# Designing a minibinder for a ChsH2 zinc ribbon protein

The target is a bacterial ChsH2 rubredoxin-like zinc ribbon domain-containing protein: MNPDDLLVLPGNWNFDYRYFAGATASRFFAELRDNRRIMGRRCPSCRRLLIPARSYCDACYVETGDWEEAGLEGTVEAFAIIATQFPGLPEPPLVIGFVTLDGADSAILNFVRGVDLSDVEAAGRRLFEQTRVRVVFAGDPQGRITDFHFVPVNQRTS

The starting binder has 85 residues: GKKELTPEQARKKAEIAIEIAQQYLGDPELFKLAKIFAKELAKKASDPEARRKNPKAFRRIDRFFSAFSDFFDIDEDFDVIVFFS

Here is the predicted structure of the unmutated complex.
């Protein structure tokens, strides 16, 4: 592994720290930050495309292989609407979605934005009835998961 | 039949879960929300009907959230509504 290919990522858990990402995480975040691509690795055994990229297959316990780009639309597998204000968290209500991107065989967690949350039960029903989302990239990427978020795909009247 | 993990596979399973969770360390707010979500998913995961209706989703959930679920010691109630597609 070439040390120059490794990222140094910031973190904060009420104390500042720095840590080295592994080679897999480093490339995943570099592709996201620099190229607006969400990359996965394919298991050579079960053939699943695993996103976020990881070094080993969680089903086969073998090292993952080829890097492949996911689609920029996906399907929400599960979501949560958080209505409680908690210190250190963003202002509620918040939506987080567990999303399988097109072409991927595992899901990734991120914020879902662009949801009308004036009536939380109605918002939940709409998301349950229309589970398609698209990726929206941050304008100022930082090398972290929130370099993108999801937004529901709105159907147009035909 | 059901397959047991070897000790090496069990260690690797934990390492994979840690690697997934570590990808969220740069987003501490999202990491905390993932832990809250994992707690609420664990409550619903004990419902056999939900698992029977959504087996693929729960396999993905179990594989992703395992590293997030072990350390909830939260004394406060959260208003969290969880839906499965």
């Amino acid at each position: 592994m070439n040390p120059d290919d490794l990222l140094v990522l910031p973190g904060n858990w009420n104390f500042d720290y720095r840590y080295f990402a592994g080679a897999t995480a480093s490339r995943f975040f570099a592709e996201l930050r620099d190229n607006r691509r969400i990359m996965g690795r394919r298991c050579p055994s079960c053939r699943r495309l695993l996103i976020p990229a990881r070094s080993y297959c969680d089903a086969c316990y073998v090292e993952t292989g080829d890097w492949e780009e996911a689609g920029l639309e996906g399907t929400v597998e599960a979501f949560a609407i958080i209505a409680t204000q908690f210190p250190g968290l963003p202002e509620p209500p918040l939506v987080i979605g567990f999303v399988t991107l097109d072409g991927a065989d595992s899901a990734i967690l991120n914020f879902v934005r662009g949801v009308d949350l004036s009536d939380v039960e109605a918002a939940g029903r709409r998301l349950f009835e229309q589970t398609r989302v698209r990726v929206v990239f941050a304008g100022d990427p930082q090398g972290r998961i929130t370099d993108f978020h999801f937004v529901p795909v709105n159907q147009r009247t035909s | 039949g059901k397959k047991e993990l070897t000790p090496e596979q069990a260690r690797k399973k934990a390492e994979i879960a840690i690697e997934i969770a570590q990808q969220y360390l740069g987003d501490p707010e999202l990491f905390k929300l993932a832990k809250i979500f994992a707690k609420e998913l664990a409550k619903k995961a004990s419902d056999p009907e939900a698992r029977r209706k959504n087996p693929k989703a729960f396999r993905r959930i179990d594989r992703f959230f395992s590293a997030f679920s072990d350390f909830f010691d939260i004394d406060e109630d959260f208003d969290v509504i969880v839906f499965f597609s």

The site centers on a hydrophobic sheet surface that includes target A78, A80, I96, F98, L109 and F111, with acidic E77 at its rim. Binder helices 2 and 4 cover this surface, helix 1 follows the target loop from P52 to Y61, and a binder strand pairs with the sheet's edge.

All structures, and the effect of every substitution, are inferred from computer predictions rather than measured. Each trial alters the parent sequence, meaning the best binder so far.

## Helix 2 and the rim of the sheet

Trial 1 substitutes E to N at position 29 and L to E at position 30. In the parent, E29 touches target P90, and L30 rests against target N110, F111 and I145. In simulations of the complex, the variant is predicted to bind far less favorably than the parent sequence. N29 only grazes the target, and E30 leaves target N110 and F111 to lie against I145 and T146. A carboxylate is probably costly in this nonpolar spot, though either substitution could contribute.

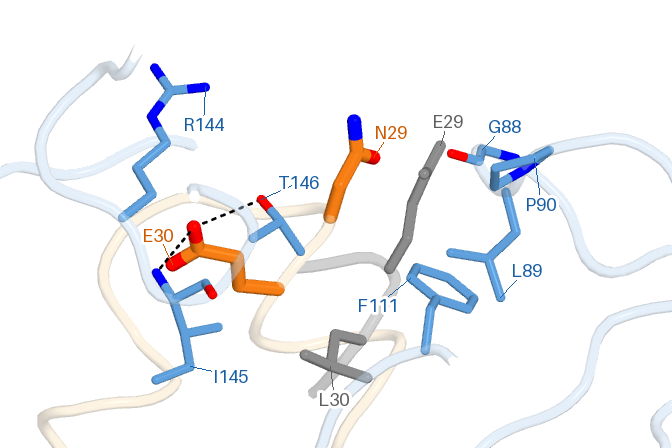
L to E at position 30 and E to N at position 29, with old side chains gray, new ones orange, and target G88, L89, P90, F111, I145 and T146 blue. Dashes in these pictures mark polar contacts in a single prediction; the text follows the consensus of the predictions, so the two can differ.

Trial 2 substitutes R to K at position 60 and F to Y at position 83. Binder R60 forms a salt bridge with target E77, touches F98 and hydrogen-bonds to T100. Binder F83 pairs its backbone with target F79 and touches G124. Against the target, these substitutions make for a better predicted binder, and both are carried forward. The contacts persist, and K60 also packs against target E77. Lysine may fit the rim more closely, but its effect cannot be separated from the tyrosine's.

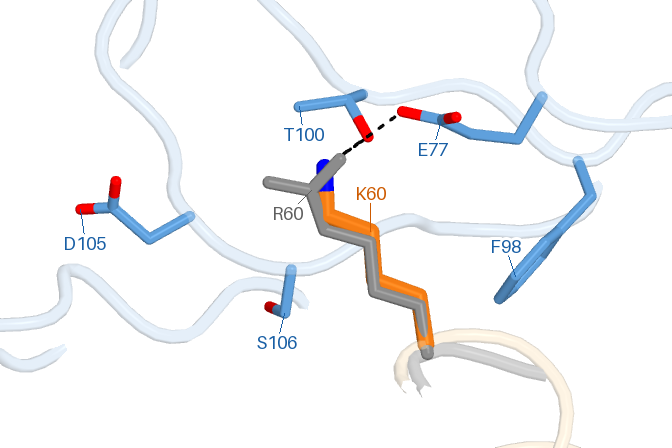
R to K at position 60, with target E77, F98 and T100.

Trial 3 substitutes K to S at position 32 and F to I at position 78, where the old residues touch target L89 and F86, respectively. The prediction is that binding stays about the same, so the parent sequence is kept. Both smaller residues retain those partners, suggesting that neither contact needs the original charge or ring.

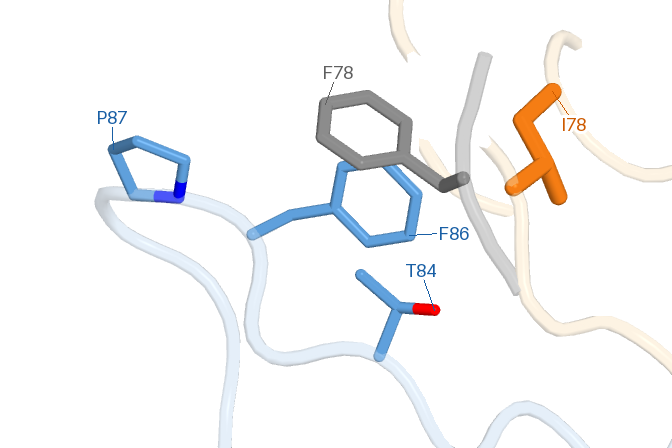
F to I at position 78, with target T84, F86 and P87.

## The hydrophobic center

Trial 4 substitutes Q to N at position 22 and L to F at position 30. The backbone of Q22 hydrogen-bonds to target Y19, while L30 contacts target L109, N110, F111 and I145. With both in place, the binder is predicted to underperform the parent sequence. N22 keeps its bond and F30 adds target I96 and T146, but binder D27 loses its bonds to the target backbone and binder L33 loses target I82. The larger ring may crowd its neighbors.

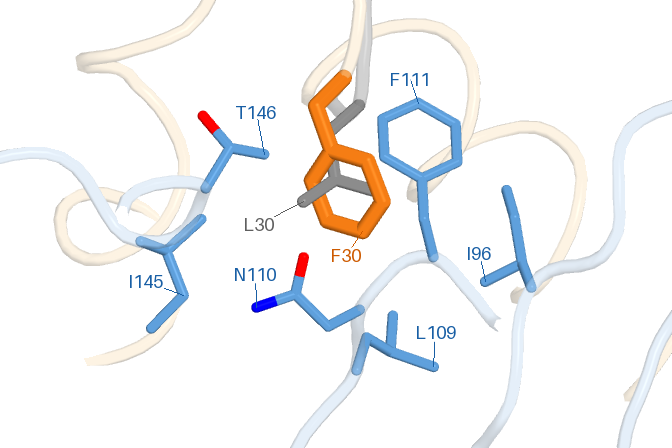
L to F at position 30, with target I96, L109, F111, I145 and T146.

Trial 5 substitutes L to F at position 25 and F to K at position 64. Binder L25 contacts target Y17 and Y19, and F64 covers target F98 and L109. The computed binding of this variant is far less favorable than that of the parent sequence. F25 retains only target Y19. K64 turns to form a salt bridge with target E77, while binder K60 loses target F98 and T100. The new charge pair probably cannot repay the loss of aromatic packing.

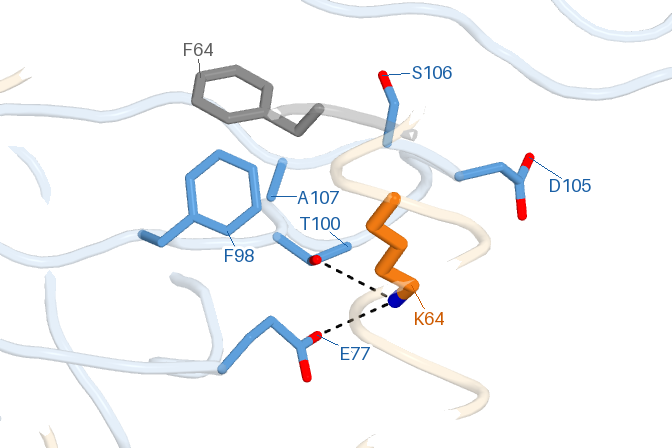
F to K at position 64, with the old binder laid onto the new pose beside target E77, F98 and T100.

Trial 6 substitutes F to H at position 37 and F to P at position 84. Binder F37 spans target A78, F79, A80, I96 and L109, and F84 touches target A78. The pair makes for a worse predicted binder. H37 reaches only target A80, P84 has no lasting contact, and the binder shifts position. Histidine may be too polar for this patch, and proline, lacking a backbone NH, may distort the strand.

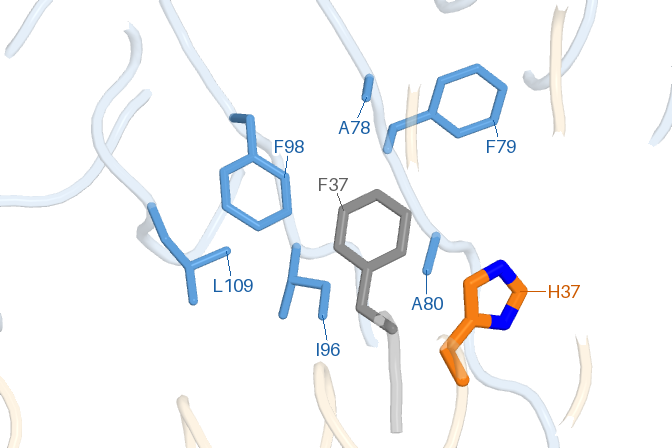
F to H at position 37, with target A78, F79, A80, I96 and L109.

Trial 7 substitutes Y to I at position 24 and F to M at position 65. Binder Y24 hydrogen-bonds to the backbone of target L109 and packs against L109 and I145, while F65 lies on target F98 and L109. The expectation is that these substitutions greatly weaken binding. I24 merely brushes target I145, and M65 finds no stable partner. Losing both rings and the hydrogen bond probably loosens the center of the interface.

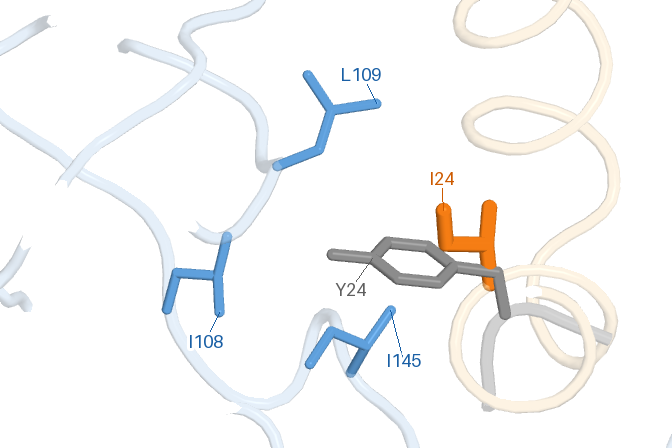
Y to I at position 24, with target I108, L109 and I145.

## Polar contacts around the center

Trial 8 substitutes E to Q at position 15 and A to T at position 57. Binder E15 has no consistent partner, and A57 scarcely reaches target E77. With both in place, the binder is predicted to outbind the parent sequence, and it becomes the new parent. Q15 lies against target Y56, and T57 hydrogen-bonds to target E77. Elsewhere, binder R63 gains a salt bridge with target D58, although some hydrophobic contacts lapse. Either substitution could help by engaging a nearly idle position.

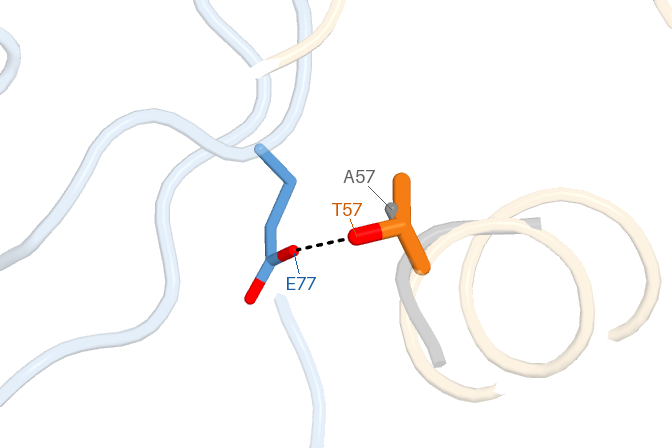
A to T at position 57, with target E77.

Trial 9 substitutes D to E at position 27 and F to V at position 84. Binder D27 sits against target R144, I145 and T146, bonding to the backbone of the latter two, and F84 touches target A78. In simulations, the variant is predicted to bind about as favorably as the parent sequence, which is kept. E27 loses the backbone bonds but retains the packing and a bond to the target T146 side chain. V84 only skims the target. Those backbone bonds therefore seem dispensable here.

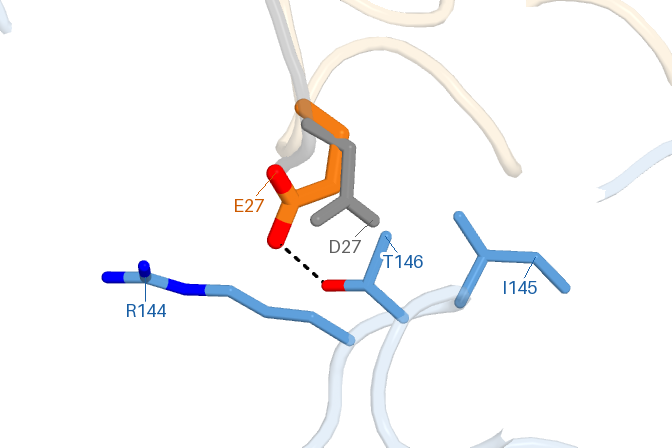
D to E at position 27, with target R144, I145 and T146.

Trial 10 substitutes Y to F at position 24 and K to E at position 60. Binder Y24 bonds to the backbone of target L109, and K60 engages target E77, F98 and T100. Together they make for a far worse predicted binder. F24 still touches target L109 but has no hydroxyl to bond with it. E60 touches target F98 and S106, losing E77 and T100. Repulsion from target E77 and the missing hydrogen bonds are both plausible causes.

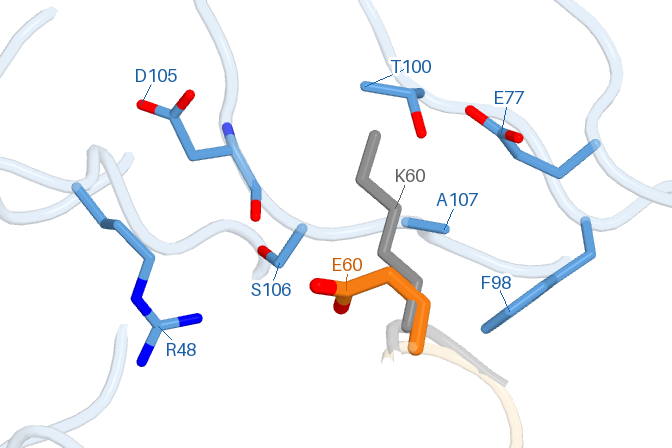
K to E at position 60, with target E77, F98, T100 and S106.

Trial 11 substitutes L to A at position 41 and R to Y at position 63. Binder L41 grazes target A78, and R63 forms a salt bridge with target D58 despite lying near target R48. The prediction is that the pair weakens binding. A41 falls out of contact, while Y63 touches target D58 and A59 and bonds to the D58 backbone. The salt bridge may be worth more than these contacts, or alanine may support the binder's fold less well.

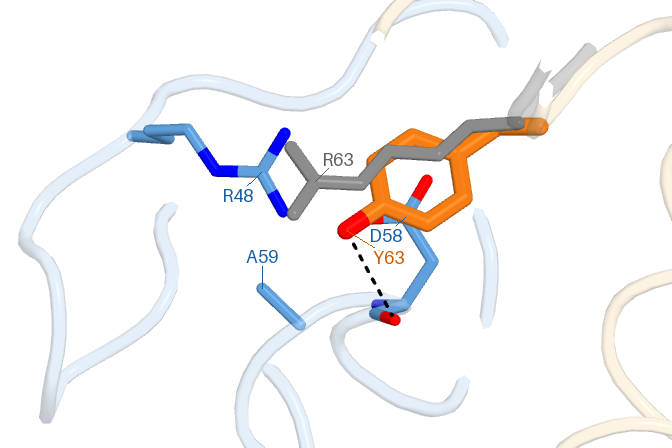
R to Y at position 63, with target R48, D58 and A59.

## The sheet and its flanking loops

Trial 12 substitutes Q to K at position 9 and F to L at position 84, where the old residues touch target Y61 and A78, respectively. With both in place, the binder is predicted to roughly match the parent sequence, which stays. K9 keeps target Y61, and L84 makes only glancing contact, suggesting that a ring at position 84 adds little.

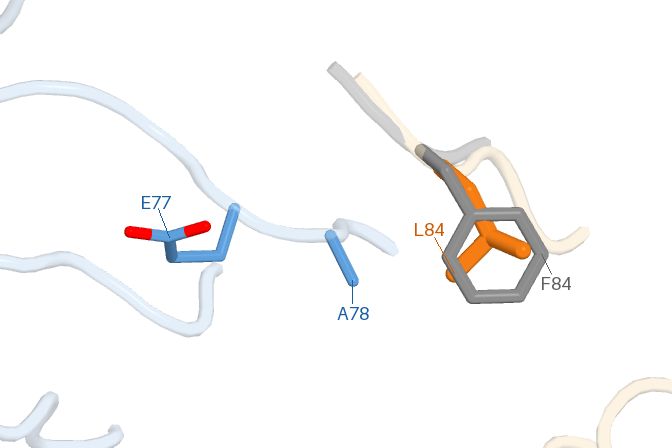
F to L at position 84, with target E77 and A78.

Trial 13 substitutes I to L at position 61 and E to T at position 76. Binder I61 rests on target F98, and binder E76 on target F86. In simulations, the variant is predicted to bind less favorably than the parent sequence. L61 keeps target F98 and adds A78, but T76 disengages. The lost loop contact or leucine's different branching could be responsible; the contacts do not settle which.

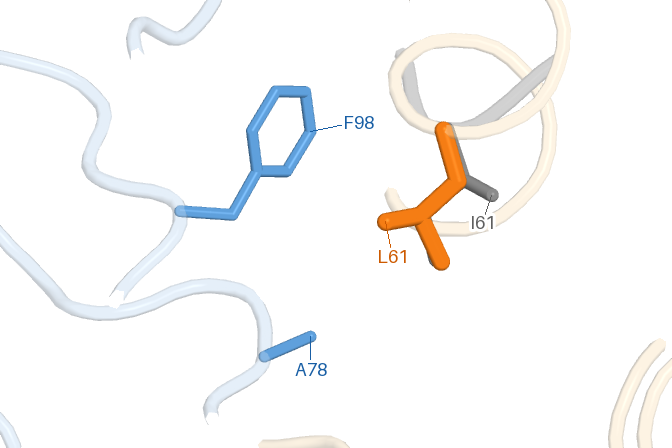
I to L at position 61, with target A78 and F98.

Trial 14 substitutes Y to P at position 24 and G to D at position 26. Binder Y24 holds target L109 and I145, while G26 just reaches target R144. The pair makes for a worse predicted binder. P24 contacts target F29, P52 and I145 without bonding to L109, and D26 brushes target Y19. Binder Q23 also loses target F29, P52 and A53, so proline may be disturbing the end of helix 1.

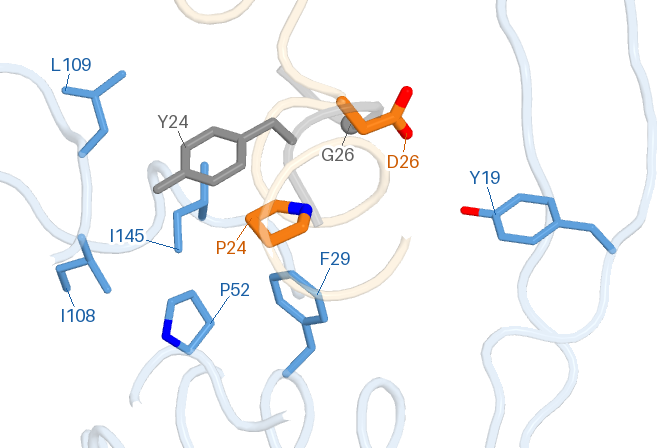
Y to P at position 24 and G to D at position 26, with target Y19, F29, P52, L109 and I145.

Trial 15 substitutes I to V at position 36 and F to Y at position 84. Binder I36 touches target F86, and F84 touches target A78. The expectation is that binding is essentially unchanged, and the parent sequence is retained. V36 nearly loses target F86, while Y84 keeps target A78. Both positions seem to tolerate conservative changes.

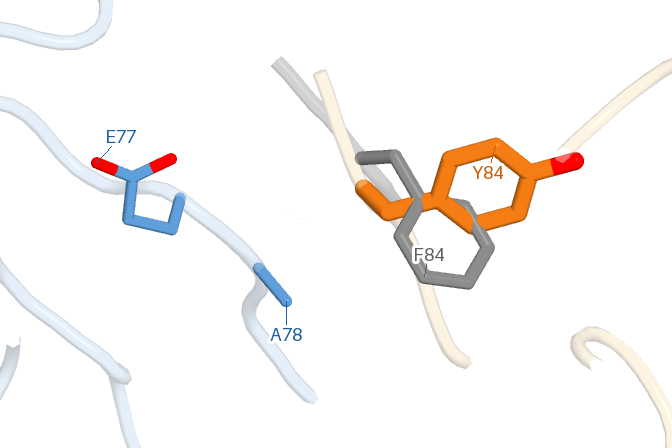
F to Y at position 84, with target E77 and A78.

Trial 16 substitutes F to L at position 65 and S to N at position 85. Binder F65 covers target F98 and L109, and S85 bonds to the backbone of target V76 and E77. With both in place, the binder is predicted to underperform the parent sequence. N85 preserves those bonds and adds target T131, whereas L65 loses its hold. Leucine's shorter reach is the likelier cause.

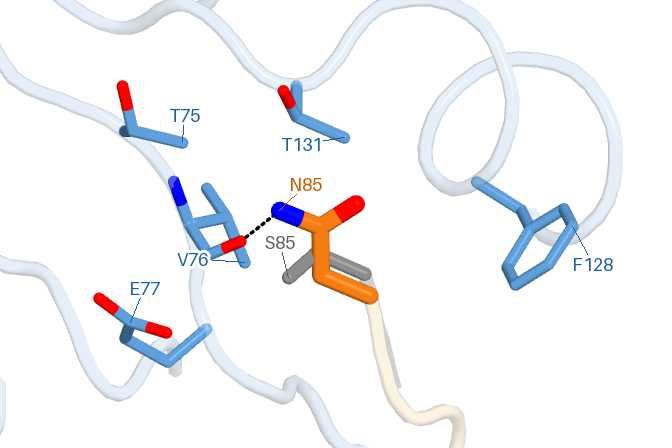
S to N at position 85, with target V76, E77 and T131.

Trial 17 substitutes F to L at position 37 and F to Y at position 65. Both old rings touch target L109, with F37 also covering target A78, F79, A80 and I96, and F65 meeting target F98. The variant's computed binding is far less favorable than that of the parent sequence. L37 retains only target I96, and Y65 makes no lasting contact. Leucine probably underfills its patch, and tyrosine's hydroxyl may fit poorly in nonpolar surroundings.

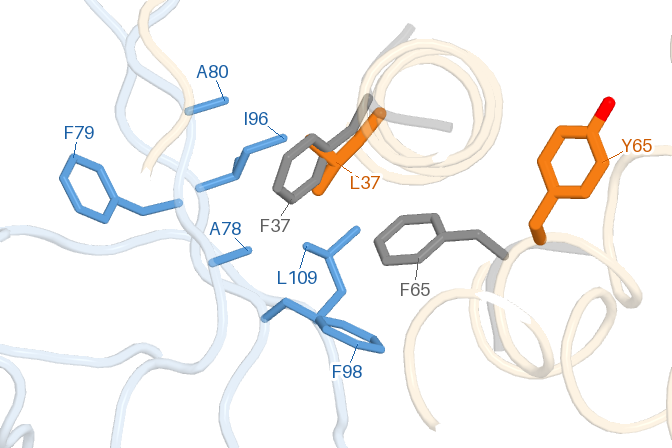
F to L at position 37 and F to Y at position 65, with target A78, F79, A80, I96, F98 and L109.

## The whole interface

The best design comes from trial 8 and is predicted to bind far better than the starting binder. It carries E to Q at position 15, A to T at position 57, R to K at position 60 and F to Y at position 83.

Its sequence is: GKKELTPEQARKKAQIAIEIAQQYLGDPELFKLAKIFAKELAKKASDPEARRKNPKTFRKIDRFFSAFSDFFDIDEDFDVIVYFS

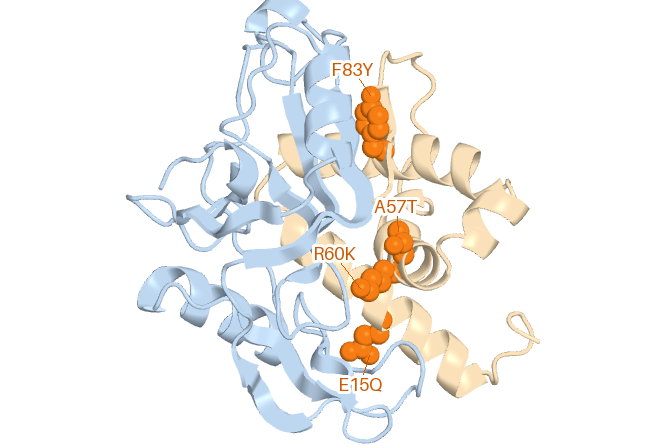
The final complex, with the target pale blue, the binder pale orange, and side chains that differ from the start as orange spheres.

Because the substitutions come in pairs, preferences at single positions remain inferences. The predictions favor a closely fitted hydrophobic center, with leucine at binder position 30 and phenylalanine at 37, 64 and 65. They also favor tyrosine at 24, which both packs against target L109 and bonds to its backbone.

At the rim, they favor lysine at binder position 60 and threonine at 57 facing target E77, arginine at 63 facing target D58, and glutamine at 15 against target Y56. The binder strand pairs with the sheet's edge, with tyrosine at 83 and room for various hydrophobic or aromatic residues at 84.

The predictions disfavor charge at binder positions 30 and 64, extra bulk at 30, an acid at 60, proline at 24 or 84, and smaller or more polar replacements for the central aromatic rings.